The target is an ABM domain-containing protein from Bacteroidota: MTKKVFAYIWEYIVKEEYMTEFEKVYGPEGDWVQLFRKGKGYFATDLDQDMHSTNRFLTVDYWNTKEDRDNFHKKYSKEFLELDKHCERFTEQERLIGDFDTTMNRYYKM

The starting binder is an antibody Fv with a heavy chain (HC) and a light chain (LC): VH: QVQLQQPGSELVRPGASVKLSCKASGYTDTLLLLHWVKQRPGQGLEWIGNIALTNRKTNYNEKFKRKATLTVDTSSNTAYMELSSLTSEDSAVYFCTVEAFEYWGQGTSVTVSS VL: DVVMTQTPLSLPVSLGDQASISCRSSQSYLHDNYVQRVHWYLQKPGQSPKLLIYKVSILNSGVPDRFSGSGSGTDFTLKISRVEAEDLGVYFCSQRVHNPRTFGGGTKLEIK

The two are predicted to dock like this:
Amino acid sequence: MTKKVFAYIWEYIVKEEYMTEFEKVYGPEGDWVQLFRKGKGYFATDLDQDMHSTNRFLTVDYWNTKEDRDNFHKKYSKEFLELDKHCERFTEQERLIGDFDTTMNRYYKM
Amino acid sequence: QVQLQQPGSELVRPGASVKLSCKASGYTDTLLLLHWVKQRPGQGLEWIGNIALTNRKTNYNEKFKRKATLTVDTSSNTAYMELSSLTSEDSAVYFCTVEAFEYWGQGTSVTVSS
Amino acid sequence: DVVMTQTPLSLPVSLGDQASISCRSSQSYLHDNYVQRVHWYLQKPGQSPKLLIYKVSILNSGVPDRFSGSGSGTDFTLKISRVEAEDLGVYFCSQRVHNPRTFGGGTKLEIK
Repeated sequence: MTKKVFAYIWEYIVKEEYMTEFEKVYGPEGDWVQLFRKGKGYFATDLDQDMHSTNRFLTVDYWNTKEDRDNFHKKYSKEFLELDKHCERFTEQERLIGDFDTTMNRYYKM
Repeated sequence: QVQLQQPGSELVRPGASVKLSCKASGYTDTLLLLHWVKQRPGQGLEWIGNIALTNRKTNYNEKFKRKATLTVDTSSNTAYMELSSLTSEDSAVYFCTVEAFEYWGQGTSVTVSS
Repeated sequence: DVVMTQTPLSLPVSLGDQASISCRSSQSYLHDNYVQRVHWYLQKPGQSPKLLIYKVSILNSGVPDRFSGSGSGTDFTLKISRVEAEDLGVYFCSQRVHNPRTFGGGTKLEIK
């Protein structure tokens, strides 16, 4: 079974002293996911750690549609901004890899 | 929302030390990083350093490493900055603030009087 | 240290004027997709600074839409479309790309 969703990918270069806190906040049970779950159409988040550069992480956030994610940003813009400002300390660099129309297998395949 | 409370002023003698406080409230657990910023009259802002309330890790601007010592009392959610060997160049307003500098204390005016 | 150079040092205006304040960084982070951690603050006499603009162009909560920020690389600009009395004070830019975090020297927005 396949599903089509909207996804975006961020890259983070994490400061060594904050790696544990970053993983906690950005992970699948972390503060970002807890915030995203308030939005209609939020689907899932992956946190990927680069095996060859262990301070490099990707997040992939999945939403049913781009419109759902855009509506979330409008409705929760204050909470998003406050969490983002708080999280500045964790990273040396942040880079948007891109926005994607994603075809995926269901979570059952994992 | 974060609130930061600082005493209004301190009058100290040259060569002495002073310990400034910043009491934090209204924050969510574990993520608060407190910064200290110096402003001399009519001058710009200088970042002194920061301390994480949860693990007491510090980062200092090299310029202030021998001047300032940052500590925390986790039971009272109060950060401290001790300034040592005071001179007239230490006369300034000292602010505490949080990451991204969106919430600021009112600042403590330190006057070093010879 | 990264030096943030603000111009002008003083900007006299009449209420209702447009205002433009420049901040130039001595170092750059030029790739388009990278987050530029350059922020803007307003400090009124006897008060602490207040965050106006976060990450070059994002208005902080409660900041009126007459404020805007733009720029990339080394050159950043804050604009006010119609200056009001509450906008008077000293504006600072800052950077958090390199340690230590540094501030511009300030631009005083004042009445002619």

Numbering is sequential along each chain, and residues without an HC or LC label belong to the target. The site combines a helical stretch from Leu81 to Phe90, a strand from Glu92 to Leu96 with Trp10 nearby, and a loop bearing Lys15, Glu17 and Tyr18. The LC meets the strand and helix, while the HC meets the helix and loop.

All structures and outcomes here are computed, and none has been tested experimentally. Each variant is built on the reference, the best design up to that point, and compared with it.

## Variant 1: HC Leu31

The binder bearing HC Leu31 to Gly is predicted to fall far short of the reference. In CDR-H1, HC Leu31 makes a backbone hydrogen bond to Arg89. Glycine could make the same bond, yet the variant has no reliable pose, perhaps because glycine leaves the loop too flexible.

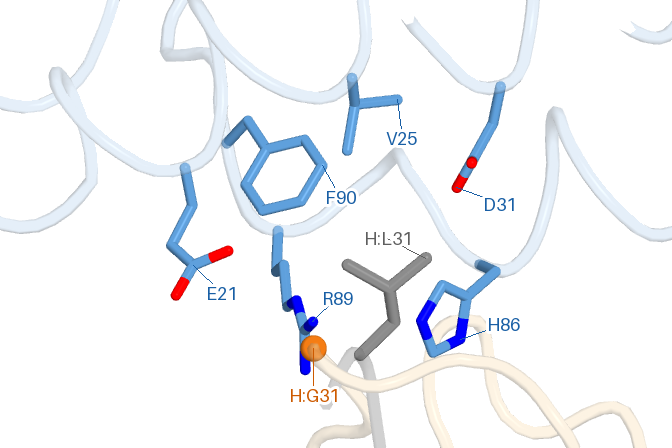
HC Leu31 to Gly, laid onto the earlier pose near target His86, Arg89 and Phe90, with the old side chain gray, the new one orange and target residues blue. The close-ups each come from a single predicted structure, whose polar contacts are dashed; the text goes by what most predictions agree on, which may be fewer bonds.

## Variant 2: HC Leu33 and LC Arg96

Following HC Leu33 to Asp and LC Arg96 to Lys, predicted affinity increases. HC Asp33 keeps the leucine's packing against Arg89 and adds a hydrogen bond to Tyr18. In CDR-L3, LC Lys96 retains the salt bridge to Glu88 but gives up the arginine's hydrogen bonds to the backbone of Glu88 and Thr91. Elsewhere, HC Lys57 gains a salt bridge to Glu17.

An acid plausibly suits the surroundings of Arg89, though the two effects cannot be separated. Both substitutions are carried forward.

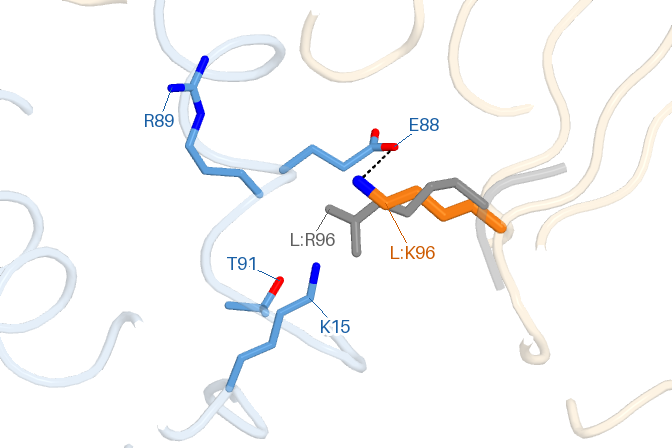
LC Arg96 to Lys, with target Lys15, Glu88, Arg89 and Thr91.

## Variant 3: LC Val35 and Arg37

With LC Val35 to Ile and LC Arg37 to Met, the variant behaves as a severely compromised binder in the prediction. In CDR-L1, LC Ile35 reproduces the valine's packing on Trp10 and Glu94 and its backbone pairing with Glu94. LC Met37 packs against Glu88 and Glu94 but cannot replace the arginine's salt bridge to Glu94 or its hydrogen bonds to Thr91. Losing a cation between two acids is the likelier cause, although it is not tested alone.

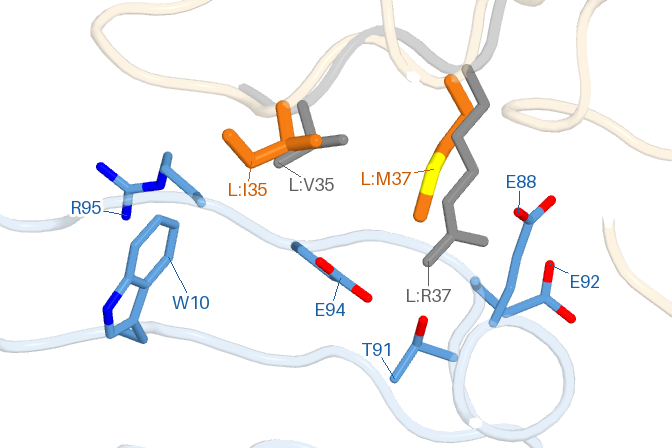
LC Val35 to Ile and Arg37 to Met, with target Trp10, Glu88, Thr91 and Glu94.

## Variant 4: LC Tyr34

With LC Tyr34 to Ile, the binder is expected to hold the target more firmly. Both side chains pack on Gln93 and Arg95, so the local contacts do not explain the gain. The new contacts lie in the other chain: HC Leu32 makes a backbone hydrogen bond to Tyr18, HC Asp33 forms a salt bridge with Arg89, and HC Ala52 packs on Glu17. The smaller side chain may let the whole Fv settle differently. This variant becomes the reference.

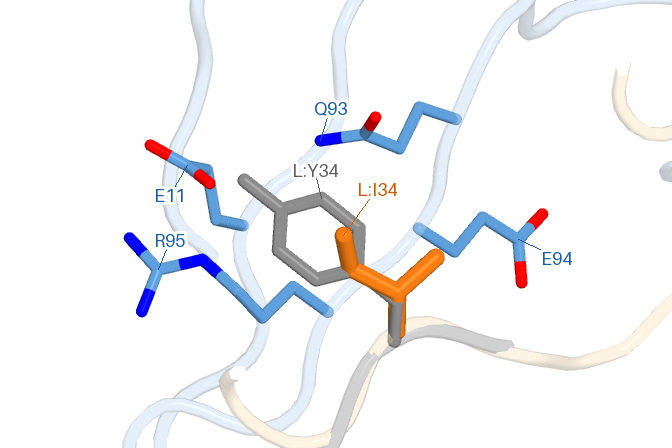
LC Tyr34 to Ile, with target Gln93, Glu94 and Arg95.

## Variant 5: LC Asn60

On changing LC Asn60 to Arg, modelled binding drops sharply. The asparagine, in CDR-L2, hydrogen-bonds to Lys85, whereas arginine finds no stable partner. A long cation is probably unwelcome beside that lysine. CDR-H1 also shifts, with HC Leu31 gaining contacts as HC Leu32 loses its hold on Tyr18, Arg89 and Phe90.

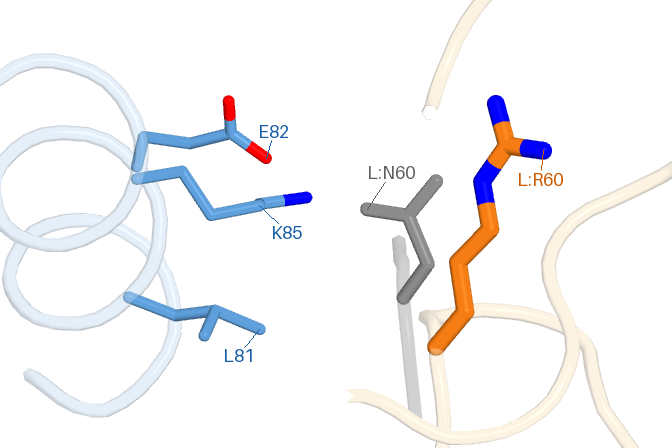
LC Asn60 to Arg, with target Leu81, Glu82 and Lys85.

## Variant 6: LC Asn60

The binder bearing LC Asn60 to Gln is predicted to underperform the reference. The hydrogen bond to Lys85 survives, but HC Leu32, Ala52 and Thr54 lose contacts with Glu17 and Tyr18, despite some gains on the helix. Accommodating the extra methylene may displace the Fv enough to disturb the far side of the interface.

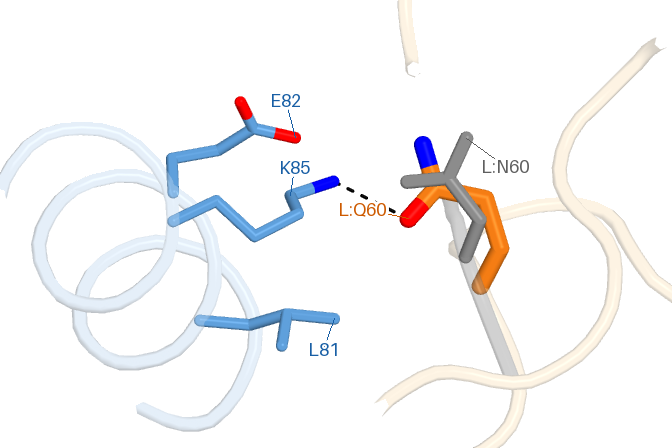
LC Asn60 to Gln, with target Leu81, Glu82 and Lys85.

## Variant 7: LC Tyr54

Following LC Tyr54 to Ser, predicted affinity decreases steeply. This framework tyrosine lies along the helix, packing on Leu81, Asp84, Lys85 and Glu88 and hydrogen-bonding to Glu88 and the Asp84 backbone. With serine, no dependable pose emerges. A hydroxyl on so short a side chain presumably cannot replace the ring's surface or reach.

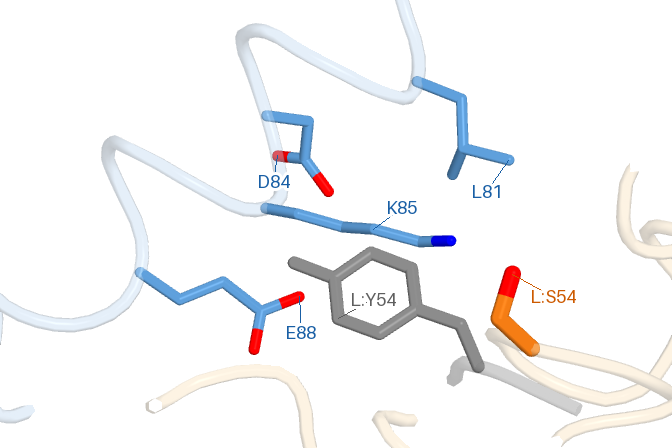
LC Tyr54 to Ser, with target Leu81, Asp84, Lys85 and Glu88.

## Variant 8: LC His31 and Asn60

The variant combining LC His31 to Asp and LC Asn60 to Asp is modelled as an improved binder. LC His31 has no lasting contact, while LC Asp31 forms a salt bridge with Arg95. LC Asp60 turns the hydrogen bond with Lys85 into a salt bridge without lengthening the side chain, though it sits near the like-charged Glu82. Either new ion pair could account for the gain, and both substitutions are carried forward.

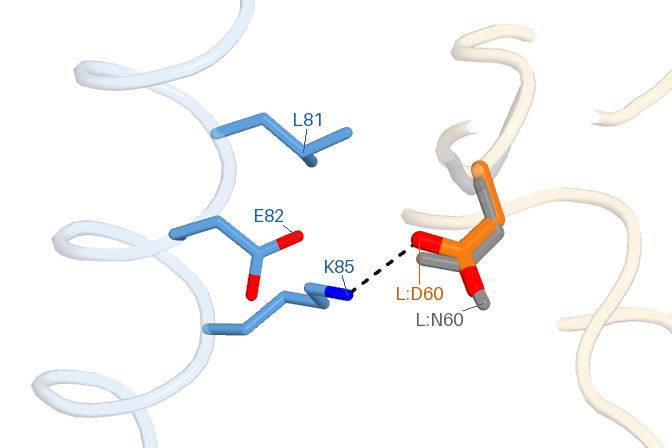
LC Asn60 to Asp, with target Leu81, Glu82 and Lys85.

## Variant 9: LC Tyr54 and Asp60

With LC Tyr54 to Phe and LC Asp60 to Leu, the binder is expected to hold the target less firmly. Phenylalanine preserves the packing along the helix but loses the hydrogen bonds to Asp84 and Glu88. Leucine trades the Lys85 salt bridge for packing on Leu81. HC Glu102 now pairs with Lys85, apparently without making up the difference. This charged helix seems to want polar partners, although the cost cannot be assigned to either substitution.

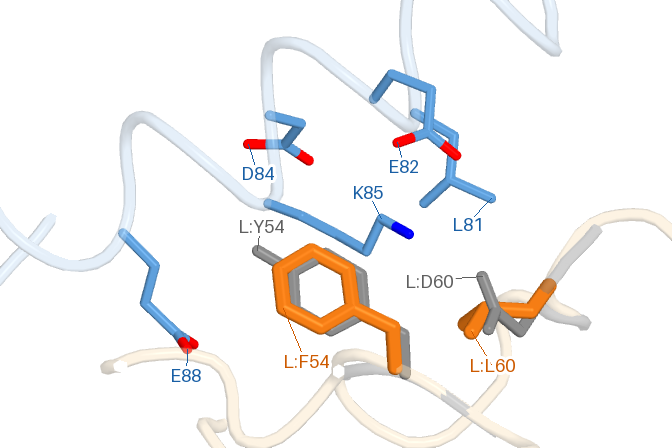
LC Tyr54 to Phe and Asp60 to Leu, with target Leu81, Asp84, Lys85 and Glu88.

## Variant 10: HC Asn55 and Glu99

On changing HC Asn55 to Leu and HC Glu99 to Asp, modelled binding holds about steady. In CDR-H2, HC Leu55 adds packing on Tyr18 to the existing contact with Glu17. In CDR-H3, the shorter acid exchanges a salt bridge with Lys15 for one with Arg89, packs on His86 and no longer crowds Glu88. HC Leu32 meanwhile loses contacts as HC Leu31 gains others. The gains and losses appear to cancel, and the reference is unchanged.

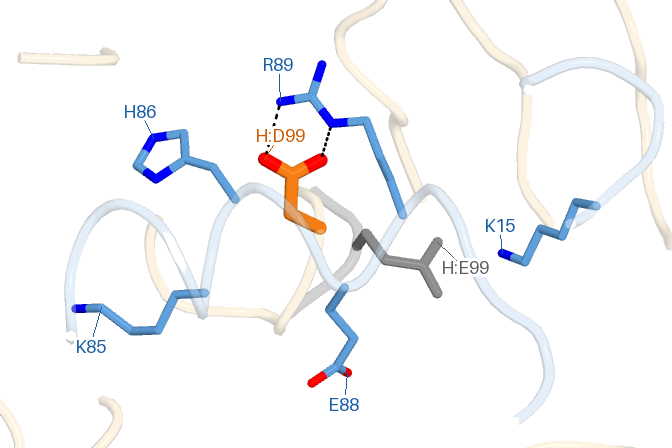
HC Glu99 to Asp, with target Lys15, His86, Glu88 and Arg89.

## Variant 11: LC Val35 and Arg37

The binder bearing LC Val35 to Asn and LC Arg37 to Pro is predicted to perform far below the reference. LC Asn35 keeps the valine's contacts and adds a hydrogen bond to Glu94. Proline only grazes Glu88, abandoning the arginine's bonds to Glu88, Thr91 and Glu94, and it may also distort the backbone. As in variant 3, suspicion falls on the missing arginine, though again it is not replaced alone.

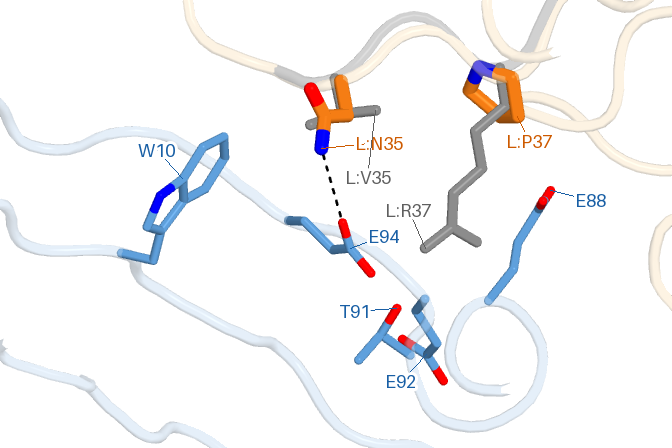
LC Val35 to Asn and Arg37 to Pro, with target Trp10, Glu88, Thr91 and Glu94.

## Variant 12: HC Lys57

Following HC Lys57 to Asn, predicted affinity decreases. The lysine packs on Glu17 and forms a salt bridge with it, while the short, neutral asparagine scarcely reaches it. HC Leu32, Ala52 and Thr54 also lose contacts with Glu17 and Tyr18, suggesting that the ion pair steadies the HC against this loop.

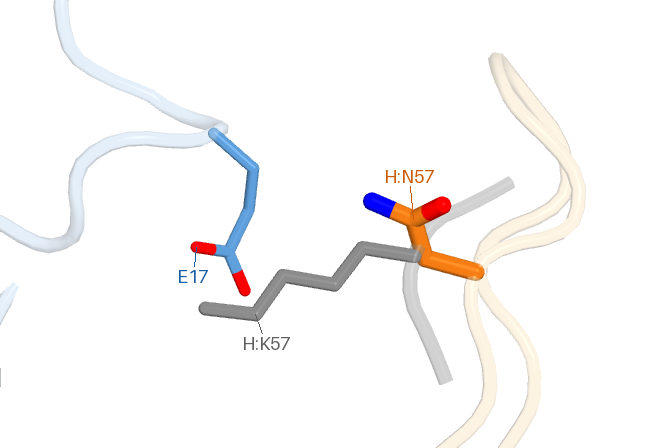
HC Lys57 to Asn, with target Glu17.

## Variant 13: HC Asn55 and LC Tyr54

With HC Asn55 to Ser and LC Tyr54 to Pro, the variant is modelled as a badly compromised binder. Serine loses the asparagine's packing on Glu17, and proline reduces the tyrosine's broad contact with the helix to a slight touch on Leu81. Given variant 7, removal of the ring is probably sufficient to explain the result.

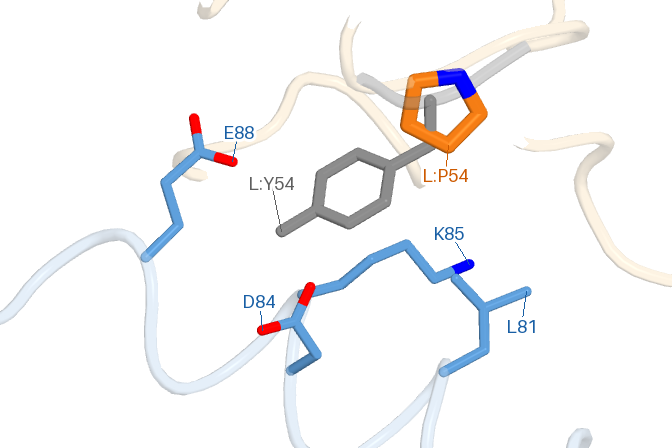
LC Tyr54 to Pro, with target Leu81, Asp84, Lys85 and Glu88.

## Variant 14: LC Asn33 and Val35

With LC Asn33 to Asp and LC Val35 to Tyr, the binder is expected to hold the target much less firmly. In the reference, these residues pair backbone to backbone with Leu96 and Glu94, respectively, and neither replacement keeps a steady contact. Isoleucine and asparagine both preserve the pairing at LC position 35, so tyrosine may be too bulky beside Trp10. The new charge at LC position 33 could also contribute.

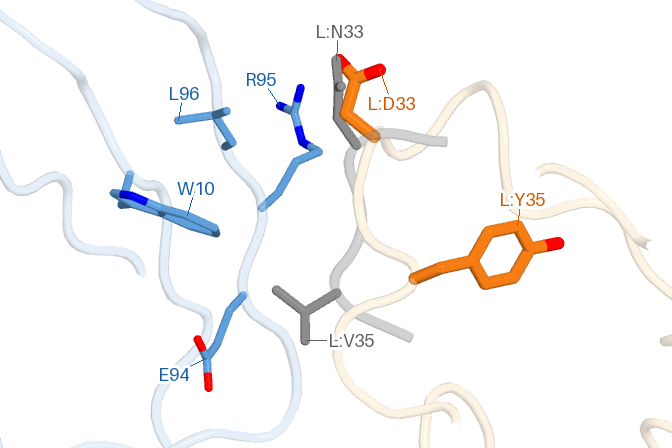
LC Asn33 to Asp and Val35 to Tyr, with target Trp10, Glu94, Arg95 and Leu96.

## Variant 15: HC Leu32 and Asp33

On changing HC Leu32 to Val and HC Asp33 to Tyr, modelled binding drops. The leucine packs on His86, Arg89 and Phe90 and bonds to Tyr18 through its backbone, whereas valine only brushes Tyr18 and Arg89. Tyrosine gives up the Arg89 salt bridge for a hydrogen bond to Glu17. HC Leu31 moves onto the target loop as HC Ala52 and Thr54 lose contacts there. Lost packing and lost charge pairing are both plausible causes.

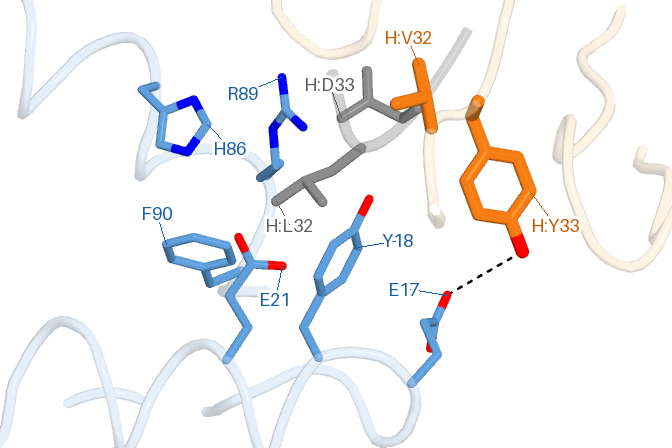
HC Leu32 to Val and Asp33 to Tyr, with target Glu17, Tyr18, His86, Arg89 and Phe90.

## What the target asks of a binder

The best design is variant 8, which carries HC Asp33 and LC Asp31, Ile34, Asp60 and Lys96. It is predicted to bind far better than the start, with a confidently modelled interface.

Its sequence is: VH: QVQLQQPGSELVRPGASVKLSCKASGYTDTLLDLHWVKQRPGQGLEWIGNIALTNRKTNYNEKFKRKATLTVDTSSNTAYMELSSLTSEDSAVYFCTVEAFEYWGQGTSVTVSS VL: DVVMTQTPLSLPVSLGDQASISCRSSQSYLDDNIVQRVHWYLQKPGQSPKLLIYKVSILDSGVPDRFSGSGSGTDFTLKISRVEAEDLGVYFCSQKVHNPRTFGGGTKLEIK

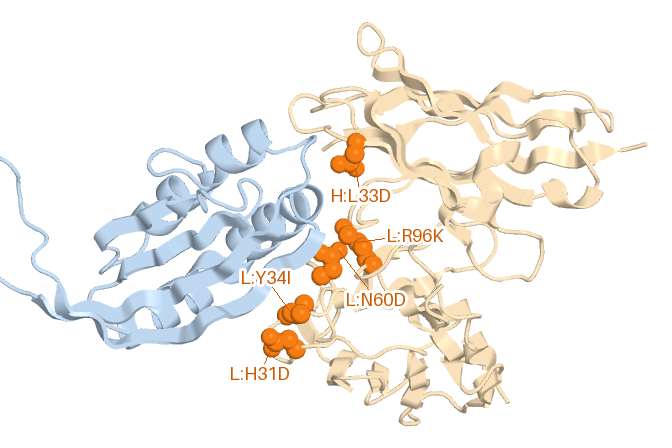
The final complex, with the target pale blue, the binder pale orange and side chains that differ from the start as orange spheres.

The predictions favor charges matched residue by residue. Cations at LC positions 37, 55 and 96 face the acidic cluster of Asp84, Glu88 and Glu94, and HC Lys57 pairs with Glu17. Aspartates at HC position 33 and LC positions 31 and 60 meet Arg89, Arg95 and Lys85, respectively, although each arrives alongside another substitution.

They also favor a tyrosine ring along the helix at LC position 54, and a leucine against His86, Arg89 and Phe90 at HC position 32. At the strand, LC Asn33 and a compact LC Val35 provide backbone pairing, with isoleucine preferred to tyrosine between them.

The changes to avoid, by these predictions, are glycine at HC position 31, longer or cationic side chains at LC position 60, and loss of the LC Tyr54 ring or the HC Lys57 charge. Replacing LC Arg37 or adding an aromatic ring at LC position 35 also looks costly, though that evidence comes only from paired substitutions.